The target is an OmpA family protein from Brevundimonas, and the sequence used here may be one domain of it. The site consists of a helix, a nearby strand and a few loop residues. The binder is a 64-residue miniprotein. All structures and outcomes here are computed predictions and may not reflect real binding.

Target sequence: MGKGLKFRSLAFASLMLFCLDSPVKAQQAEGGGSRAVVSRVQFIGPMIALDEVFREGVKRTARRVTGVEGCRAPCTPLRPGMRVTVVGHSHFRDTKEMDRAMRSQIRANLVRELLVEGGIPADRVWTIACGDAVAWAVNDERVEIVVEPENAQPTCG

Starting binder: MKKSSKDYVIIDKSGNEVTLEDLKEYLKKMEEEGYSKESIDLMKEFIDQVEKKKKPNIVLPFNL

A model of the two together, with the target as the first chain:
């Protein structure tokens, strides 16, 4: 029987037909379509890896922003003229500023790769490593997935 | 010197281009200067990510 979970996509073949018939169209115009954080990915302490559940969550975010999978409001689809910016953070103490910067970049790169695997064109995904530049009191070991105009200046906060 | 359409896009905090060779040279200095295993492992992981990517879009928050 193999790994049936990997073939759940075959069950979605029927879902593909439903997507062609009745996509979730009403969500596209809401909110004016400017910059939005569509997901936050939490890392544990100094880790630069994600377990499989979180990795699949990132791929699902990619499917939602490309319209392959429905999304709940507020929705920010990746319309023409928009890009995805992956914003890495790390405030893990007892490490050098360069280590925090590097960790934030490595995290952003991982999330970018997962988004590309999930269907976002590679040339529409940017990364920015913020290290500890944005002081946040709790759980600053995160990556933010942002949809924004492609001509916007990337920002850490 | 001449690159195809697949230039590395690694820019430091000052806006200067950083090459893969610059990163590898920096890693060598870290090893010679006795940086912690964690610092060295992070740089190795970053270099590995850069080597495997085509056209990474990276803006570093520091200068080498």
């Amino acid at each position: 029987m193999g790994k049936g979970l990997k073939f759940r996509s075959l069950a979605f073949a029927s879902l593909m037909l439903f997507c062609l018939d009745s996509p979730v169209k009403a969500q596209q115009a809401e909110g004016g379509g400017s910059r939005a954080v569509v997901s936050r990915v939490q890392f544990i302490g100094p880790m630069i890896a994600l377990d499989e559940v979180f990795r699949e969550g990132v791929k699902r975010t990619a499917r939602r922003v490309t319209g392959v999978e429905g999304c709940r409001a507020p929705c920010t689809p990746l319309r023409p003229g928009m890009r995805v910016t992956v914003v890495g953070h790390s405030h893990f103490r007892d490490t050098k500023e360069m280590d925090r910067a590097m960790r934030s970049q490595i995290r952003a790169n991982l999330v970018r790769e997962l988004l590309v695997e999930g269907g976002i064109p590679a040339d529409r995904v940017w990364t920015i490593a913020c290290g500890d530049a944005v002081a946040w009191a709790v759980n600053d070991e995160r990556v933010e997935i942002v949809v924004e105009p492609e001509n916007a200046q990337p920002t850490c906060g | 010197m001449k690159k195809s359409s697949k230039d590395y896009v690694i820019i430091d905090k000052s806006g200067n281009e950083v090459t893969l060779e610059d990163l590898k040279e920096y890693l060598k200095k870290m090893e010679e200067e006795g940086y912690s295993k964690e610092s060295i492992d992070l740089m190795k992981e970053f270099i590995d990510q850069v080597e495997k990517k085509k056209k990474p879009n990276i803006v570093l928050p520091f200068n080498l």

The target's helix runs from about Met98 to Glu113, and its strand from Val125 to Ala129. The binder lays its second helix along the former and its second strand beside the latter. Every mutation is in the binder, while residues numbered above 64 belong to the target, as do Pro46 and Ile48. Each mutant is made from and compared with the working design, the best so far, which begins as the starting binder.

Leu42Phe/Pro61Asp alters a second-helix leucine that lies against Asp99, Arg103 and Ile106, and a loop proline resting on Ala101 and Ala129. So, this mutant versus the working design: it is predicted to bind far more weakly. No reliable bound structure emerges. A charged aspartate plausibly suits the two alanines poorly, though its effect cannot be separated from that of the phenylalanine.

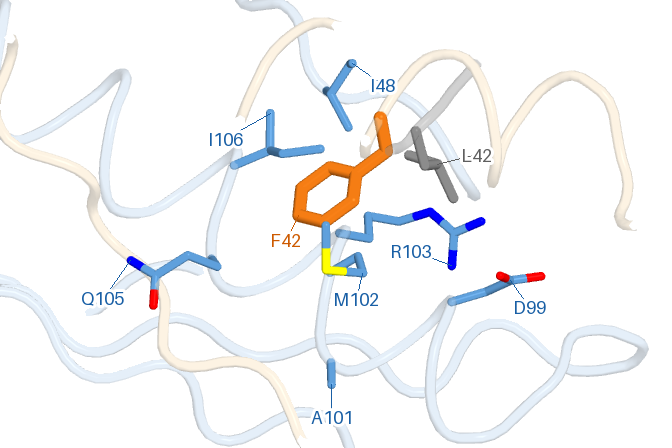
Leu42Phe laid onto the earlier design's pose near Asp99, Arg103 and Ile106, with the old side chain gray, the new one orange and target residues blue. Only one of the repeated predictions is pictured each time, with dashes for its possible hydrogen bonds; some don't hold up in repeat predictions, and the text doesn't count them.

Leu42Arg/Asn57Phe changes the same leucine, along with a strand asparagine that touches Trp126 and forms backbone hydrogen bonds with Thr127. Flagging this pair: its predicted binding is much looser than the working design's. The model cannot place it with confidence. Arginine would bring positive charge close to Arg103 and to nonpolar Ile106, a likely cost, although Phe57 may contribute.

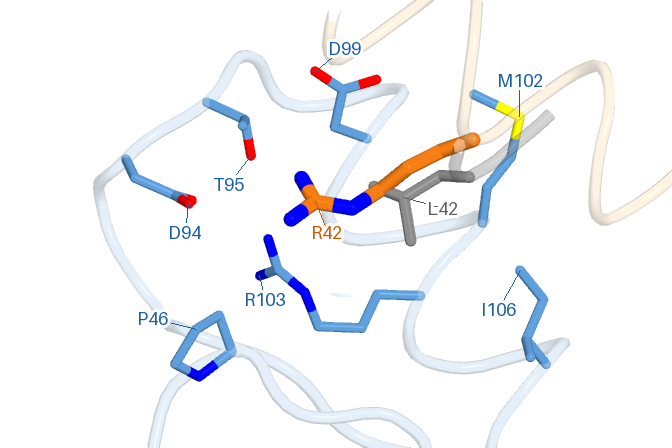
Leu42Arg beside the target's Asp99, Met102, Arg103 and Ile106.

Phe46Tyr/Ile58Met replaces a second-helix phenylalanine seated on Met102, Gln105 and Ile106, and a strand isoleucine touching Gln105. Put simply, the binder is expected to stick less tightly. Its position on the target becomes uncertain. The tyrosine hydroxyl may be hard to accommodate in a largely nonpolar spot, or the flexible methionine may support the strand less well.

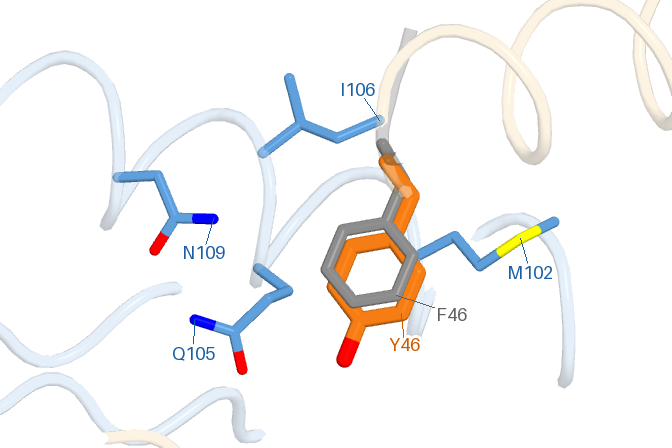
Phe46Tyr among the target's Met102, Gln105, Ile106 and Asn109.

Met43Arg/Glu45Asp affects two second-helix residues, the methionine contacting Met102 and the glutamate lying across the target's Ile48 and Ile106. In this mutant, predicted binding is greatly diminished. There is no dependable complex to inspect. Arginine would put a charge against a methionine, while aspartate offers the isoleucines less hydrocarbon than glutamate does and favors a helix less.

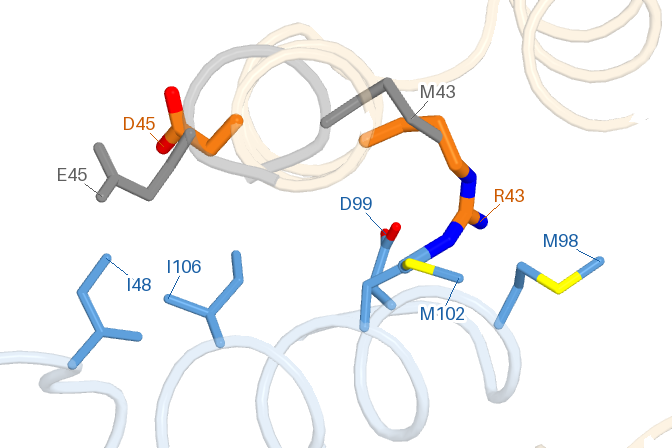
Met43Arg/Glu45Asp with the target's Ile48, Met102 and Ile106.

Tyr35Phe/Glu38Gln changes a loop tyrosine touching Lys96 and a second-helix glutamate that forms a salt bridge with Arg103. Set against the working design, the mutant is predicted to bind about the same. Phe35 contacts Met98 instead, Gln38 only grazes Pro46, Thr95, Asp99 and Arg103, and Asn57 loses one hydrogen bond to Thr127. The salt bridge seems dispensable, unless the new phenylalanine contact offsets its loss. Neither mutation is kept.

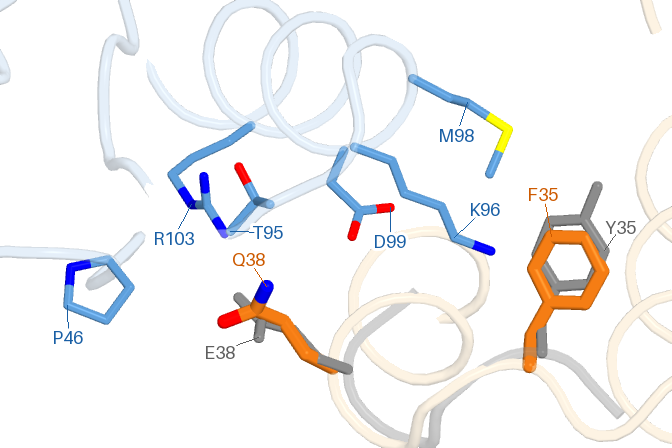
Tyr35Phe/Glu38Gln near the target's Thr95, Lys96, Met98 and Arg103.

Glu38Leu/Lys55Gly replaces that same salt-bridging glutamate and a loop lysine that just brushes Arg112. This pair is flagged as probably tighter in the prediction, and it becomes the working design. The binder shifts on the target, with Leu38 settling on Thr95 and Gly55 lightly touching Asn109, Arg112 and Glu113. The binder's Pro56 gains contact with Trp126, while Met30 leaves Met98 and Asn57 gives up one bond to Thr127. Leucine adds nonpolar surface, and glycine may help by freeing the loop and removing a positive charge near Arg112.

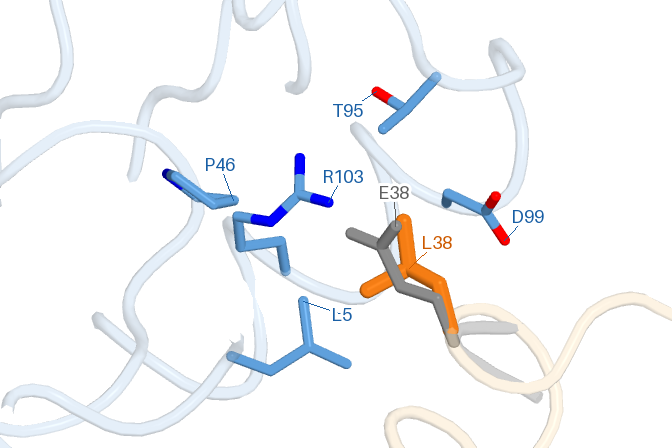
Glu38Leu near the target's Thr95, Asp99 and Arg103.

Lys54Arg/Pro56Ile alters two loop residues, the lysine lying against Glu113 and the proline against Arg112 and Trp126. In short, the model expects the binder to hold on less tightly. The pose moves again, and Arg54 forms a salt bridge with Glu113, but Ile56 loses Trp126 and scarcely reaches Arg112. Losing the proline's contacts and its restraint on the loop probably outweighs the new charge pair.

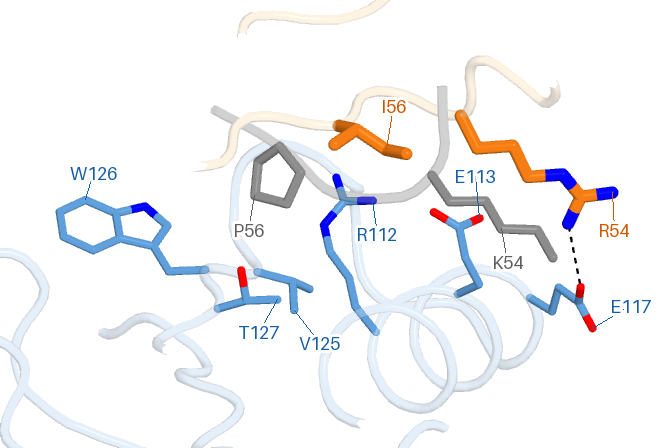
Lys54Arg/Pro56Ile beside the target's Arg112, Glu113 and Trp126.

Glu45Ile/Lys53Met changes the glutamate over the target's Ile48 and Ile106, and a loop lysine that by now makes only slight contact with Glu113. Predicted binding is enhanced, and both mutations are carried forward. Ile45 meets the same two isoleucines with a fully nonpolar side chain. Met53 spreads over Asn109, Arg112 and Glu113, plausibly because it can lie along their carbon chains without being repelled by the arginine. Elsewhere, the Gly55 backbone bonds to Arg112, the binder's Ile11 reaches Trp126, and Leu38 moves from Thr95 to Asp99. Leu42 loses Arg103 and Phe46 loses Ile106. Either mutation, or both, could account for the gain.

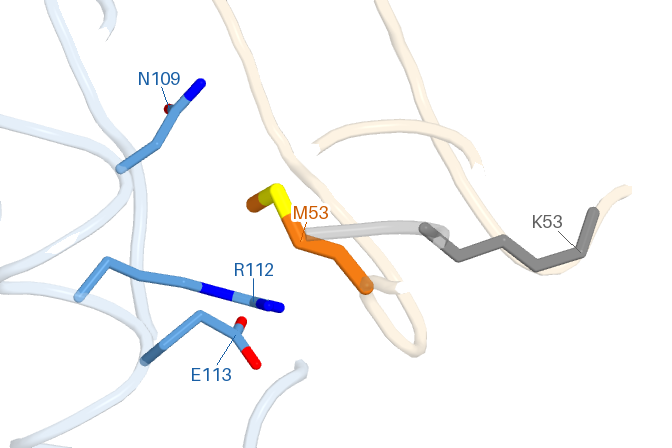
Lys53Met with the target's Asn109, Arg112 and Glu113.

Val9Thr/Glu32Lys replaces a first-strand valine that touches Trp126 and a first-helix glutamate with no lasting target contact. Compared with the working design, this mutant is predicted to bind more tightly, and it takes over that role. Thr9 only skims Trp126, and Lys32 stays clear of the target too. The contacts do not explain the improvement.

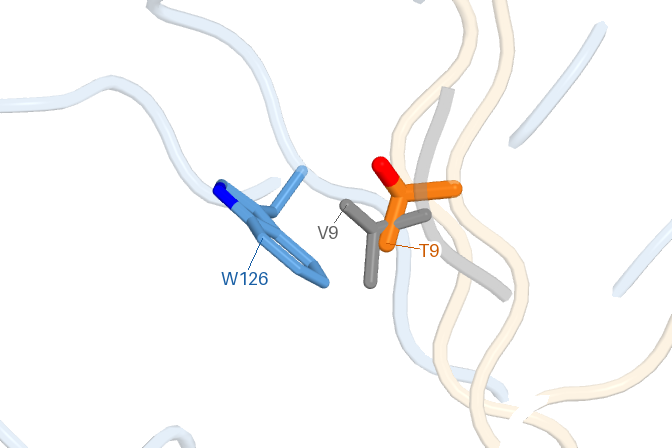
Val9Thr next to the target's Trp126.

Leu38Ile/Asn57Lys changes the leucine on Asp99 and the strand asparagine, which now bonds to the Val125 backbone as well as touching Trp126 and pairing with Thr127. The prediction flags this mutant as probably looser. Ile38 makes only glancing contact with Asp99 and Arg103. Lys57 keeps Trp126 and Thr127 but bonds to the backbone of Asp123 instead of Val125. Isoleucine's branching may cost reach and helix stability, and a long lysine may secure the strand less firmly than asparagine.

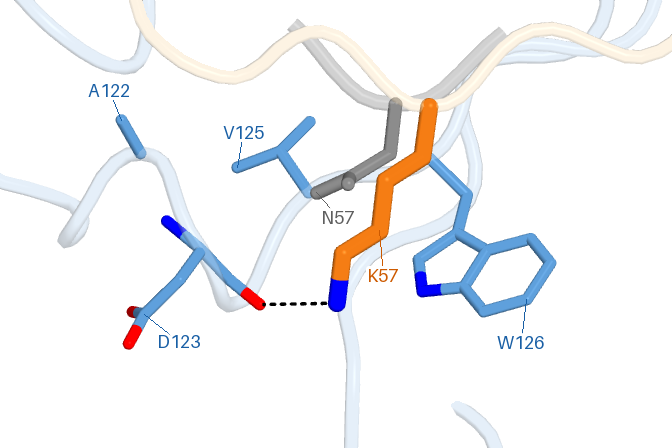
Asn57Lys near the target's Asp123, Val125 and Trp126.

Met43Val/Gly55Met swaps out the methionine on Met102 and the loop glycine whose backbone bonds to Arg112. Put simply, the pair is expected to loosen the binder's grip. Val43 hardly reaches Met98 or Met102, while Met55 retains the backbone bond and adds contact with Asp123. Valine is probably too short for this spot, and the loop may also miss the flexibility of glycine.

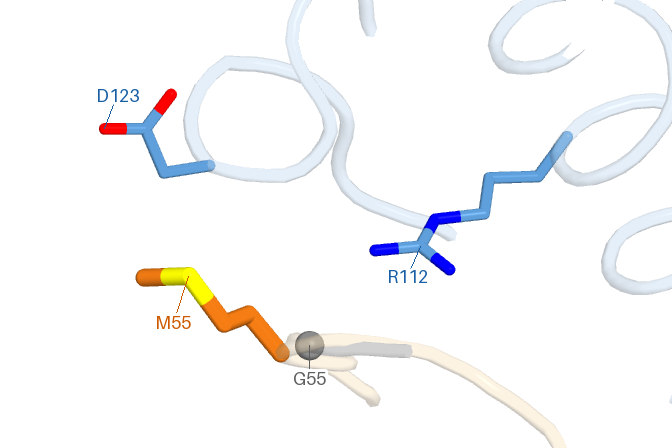
Gly55Met with the target's Arg112 and Asp123.

Leu42Arg/Leu60Gln alters the leucine that now covers Asp99, Met102 and Ile106, and a loop leucine at the fringe of Gln105. For this mutant, computed binding is sharply diminished. No convincing bound arrangement is found. Arg42 has now fared badly with two different partners, which suggests that its charge is unwelcome here despite the nearby Asp99.

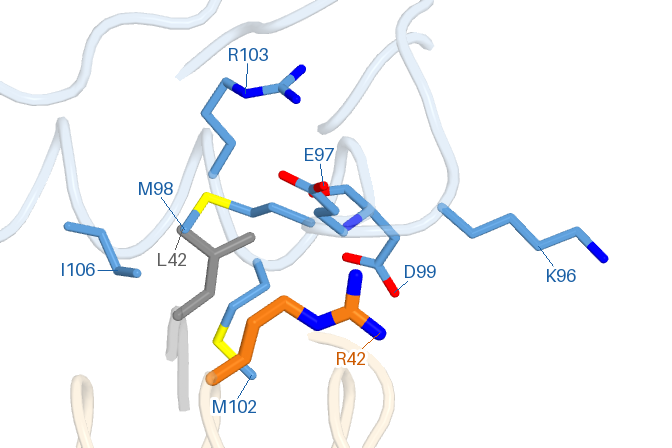
Leu42Arg among the target's Asp99, Met102, Arg103 and Ile106.

Tyr26Lys/Met53His replaces a first-helix tyrosine resting on Met98 and the methionine spanning Asn109, Arg112 and Glu113. Against the working design, the mutant is predicted to bind far more weakly. Lys26 keeps only a trace of contact with Met98, and His53 has no stable partner. Ile11 also loses Trp126, and Asn57 its bond to Val125. Nonpolar cover is stripped from both ends of the target helix, which likely explains the size of the drop.

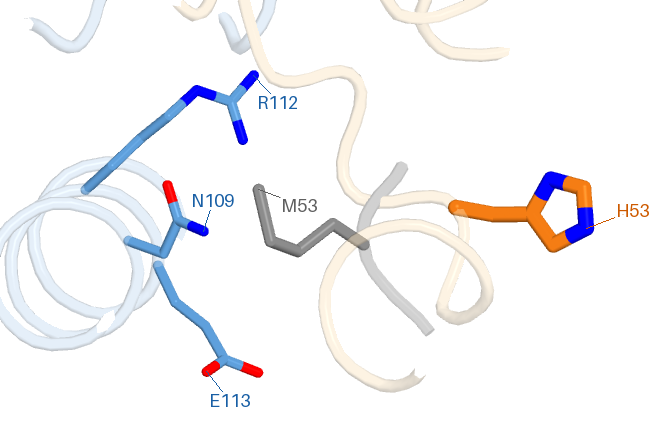
Met53His near the target's Asn109, Arg112 and Glu113.

Gln49Tyr/Met53His changes that methionine together with a second-helix glutamine that lies against Ile106 and Asn109, hydrogen bonding to the backbone of the first and to the second. This pair is flagged as much looser in the model. Tyr49 touches Asn109 and Glu113 and bonds to Arg112 and Glu113, but the glutamine's bonds are gone. His53 touches only Glu113, and Ile45 loses the target's Ile48. The new bonds evidently do not compensate, and histidine again seems a poor substitute for the longer, more pliable methionine.

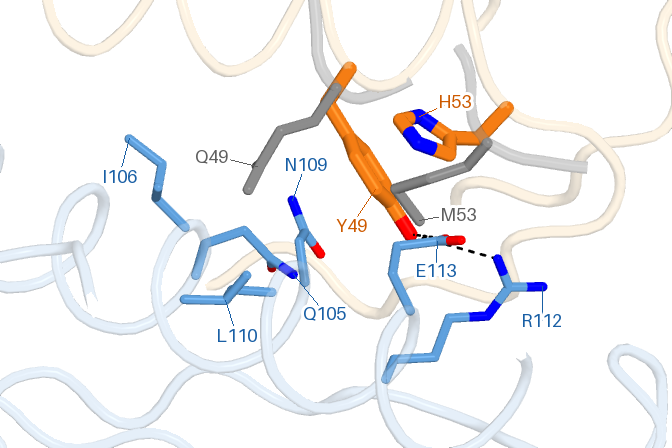
Gln49Tyr/Met53His along the target's Ile106, Asn109, Arg112 and Glu113.

Ser39Asp/Met53Lys replaces a second-helix serine that hydrogen bonds to Asp99, and returns the methionine on Asn109, Arg112 and Glu113 to its original lysine. In plain terms, the binder is expected to stick far less tightly. The model offers no trustworthy placement. Earlier designs docked with Lys53, so repulsion between Asp39 and Asp99 is the stronger suspect, probably compounded by losing the methionine's contacts.

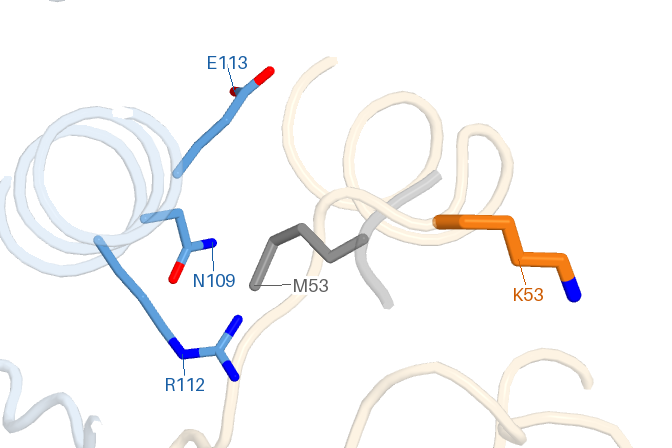
Met53Lys beside the target's Asn109, Arg112 and Glu113.

Leu42Tyr/Lys54Arg alters the leucine on Asp99, Met102 and Ile106, and the loop lysine whose backbone now bonds to Arg112. Predicted binding is roughly preserved, so the working design stands. Tyr42 keeps the leucine's partners, adds Arg103 and hydrogen bonds to it. Arg54 retains the backbone bond, and Leu38 regains Thr95. An aromatic ring can apparently fit at position 42. That points toward Asp61 as the problem in Leu42Phe/Pro61Asp, although the surrounding design has since changed.

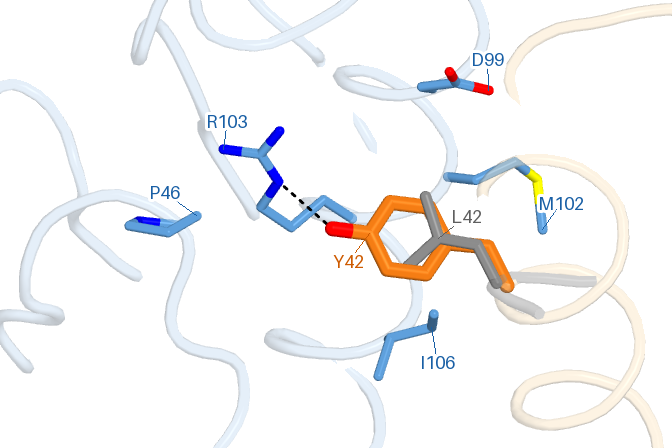
Leu42Tyr with the target's Asp99, Met102, Arg103 and Ile106.

The best design overall carries Val9Thr/Glu32Lys/Glu38Leu/Glu45Ile/Lys53Met/Lys55Gly. It is predicted to bind far better than the starting binder, and its interface is modelled with confidence.

Final binder: MKKSSKDYTIIDKSGNEVTLEDLKEYLKKMEKEGYSKLSIDLMKIFIDQVEKMKGPNIVLPFNL

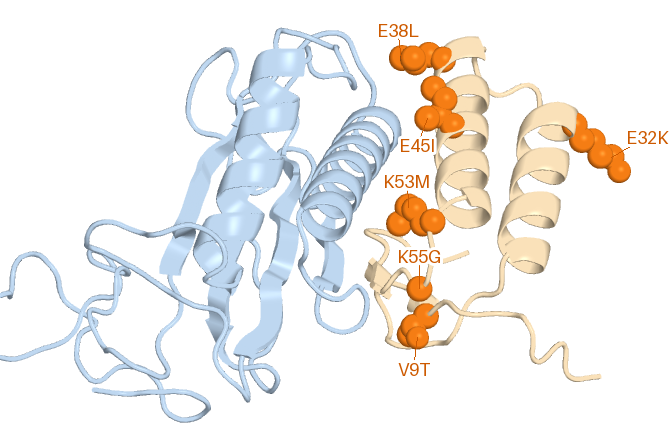
The final complex, with the target pale blue, the binder pale orange and the side chains that differ from the start as orange spheres.

The predictions favor a binder that covers the target helix with mostly nonpolar side chains, though paired mutations make each preference an inference. Tyr26 and Met30 cover Met98, while Leu42, Met43, Phe46 and Phe62 surround Met102. Position 42 accepts leucine or tyrosine, and position 43 appears to need a long, uncharged side chain. Isoleucine suits position 45, over the target's Ile48 and Ile106. At the ends of the helix, leucine at 38 and methionine at 53 belong to better designs than the original charged residues do.

The favored polar contacts are neutral hydrogen bonds: Ser39 to Asp99, Gln49 to Ile106 and Asn109, and the backbone of Lys54 and Gly55 to Arg112. Along the target strand, Asn57 bonds to Val125, and both Asn57 and Val59 pair with Thr127 and join Ile11 against Trp126. Gly55 and Pro56 are worth keeping in the loop, as is Pro61 over the two alanines. The predictions argue against arginine at 42 or 43, aspartate at 39, 45 or 61, histidine at 53, and giving up close nonpolar contact to gain a salt bridge.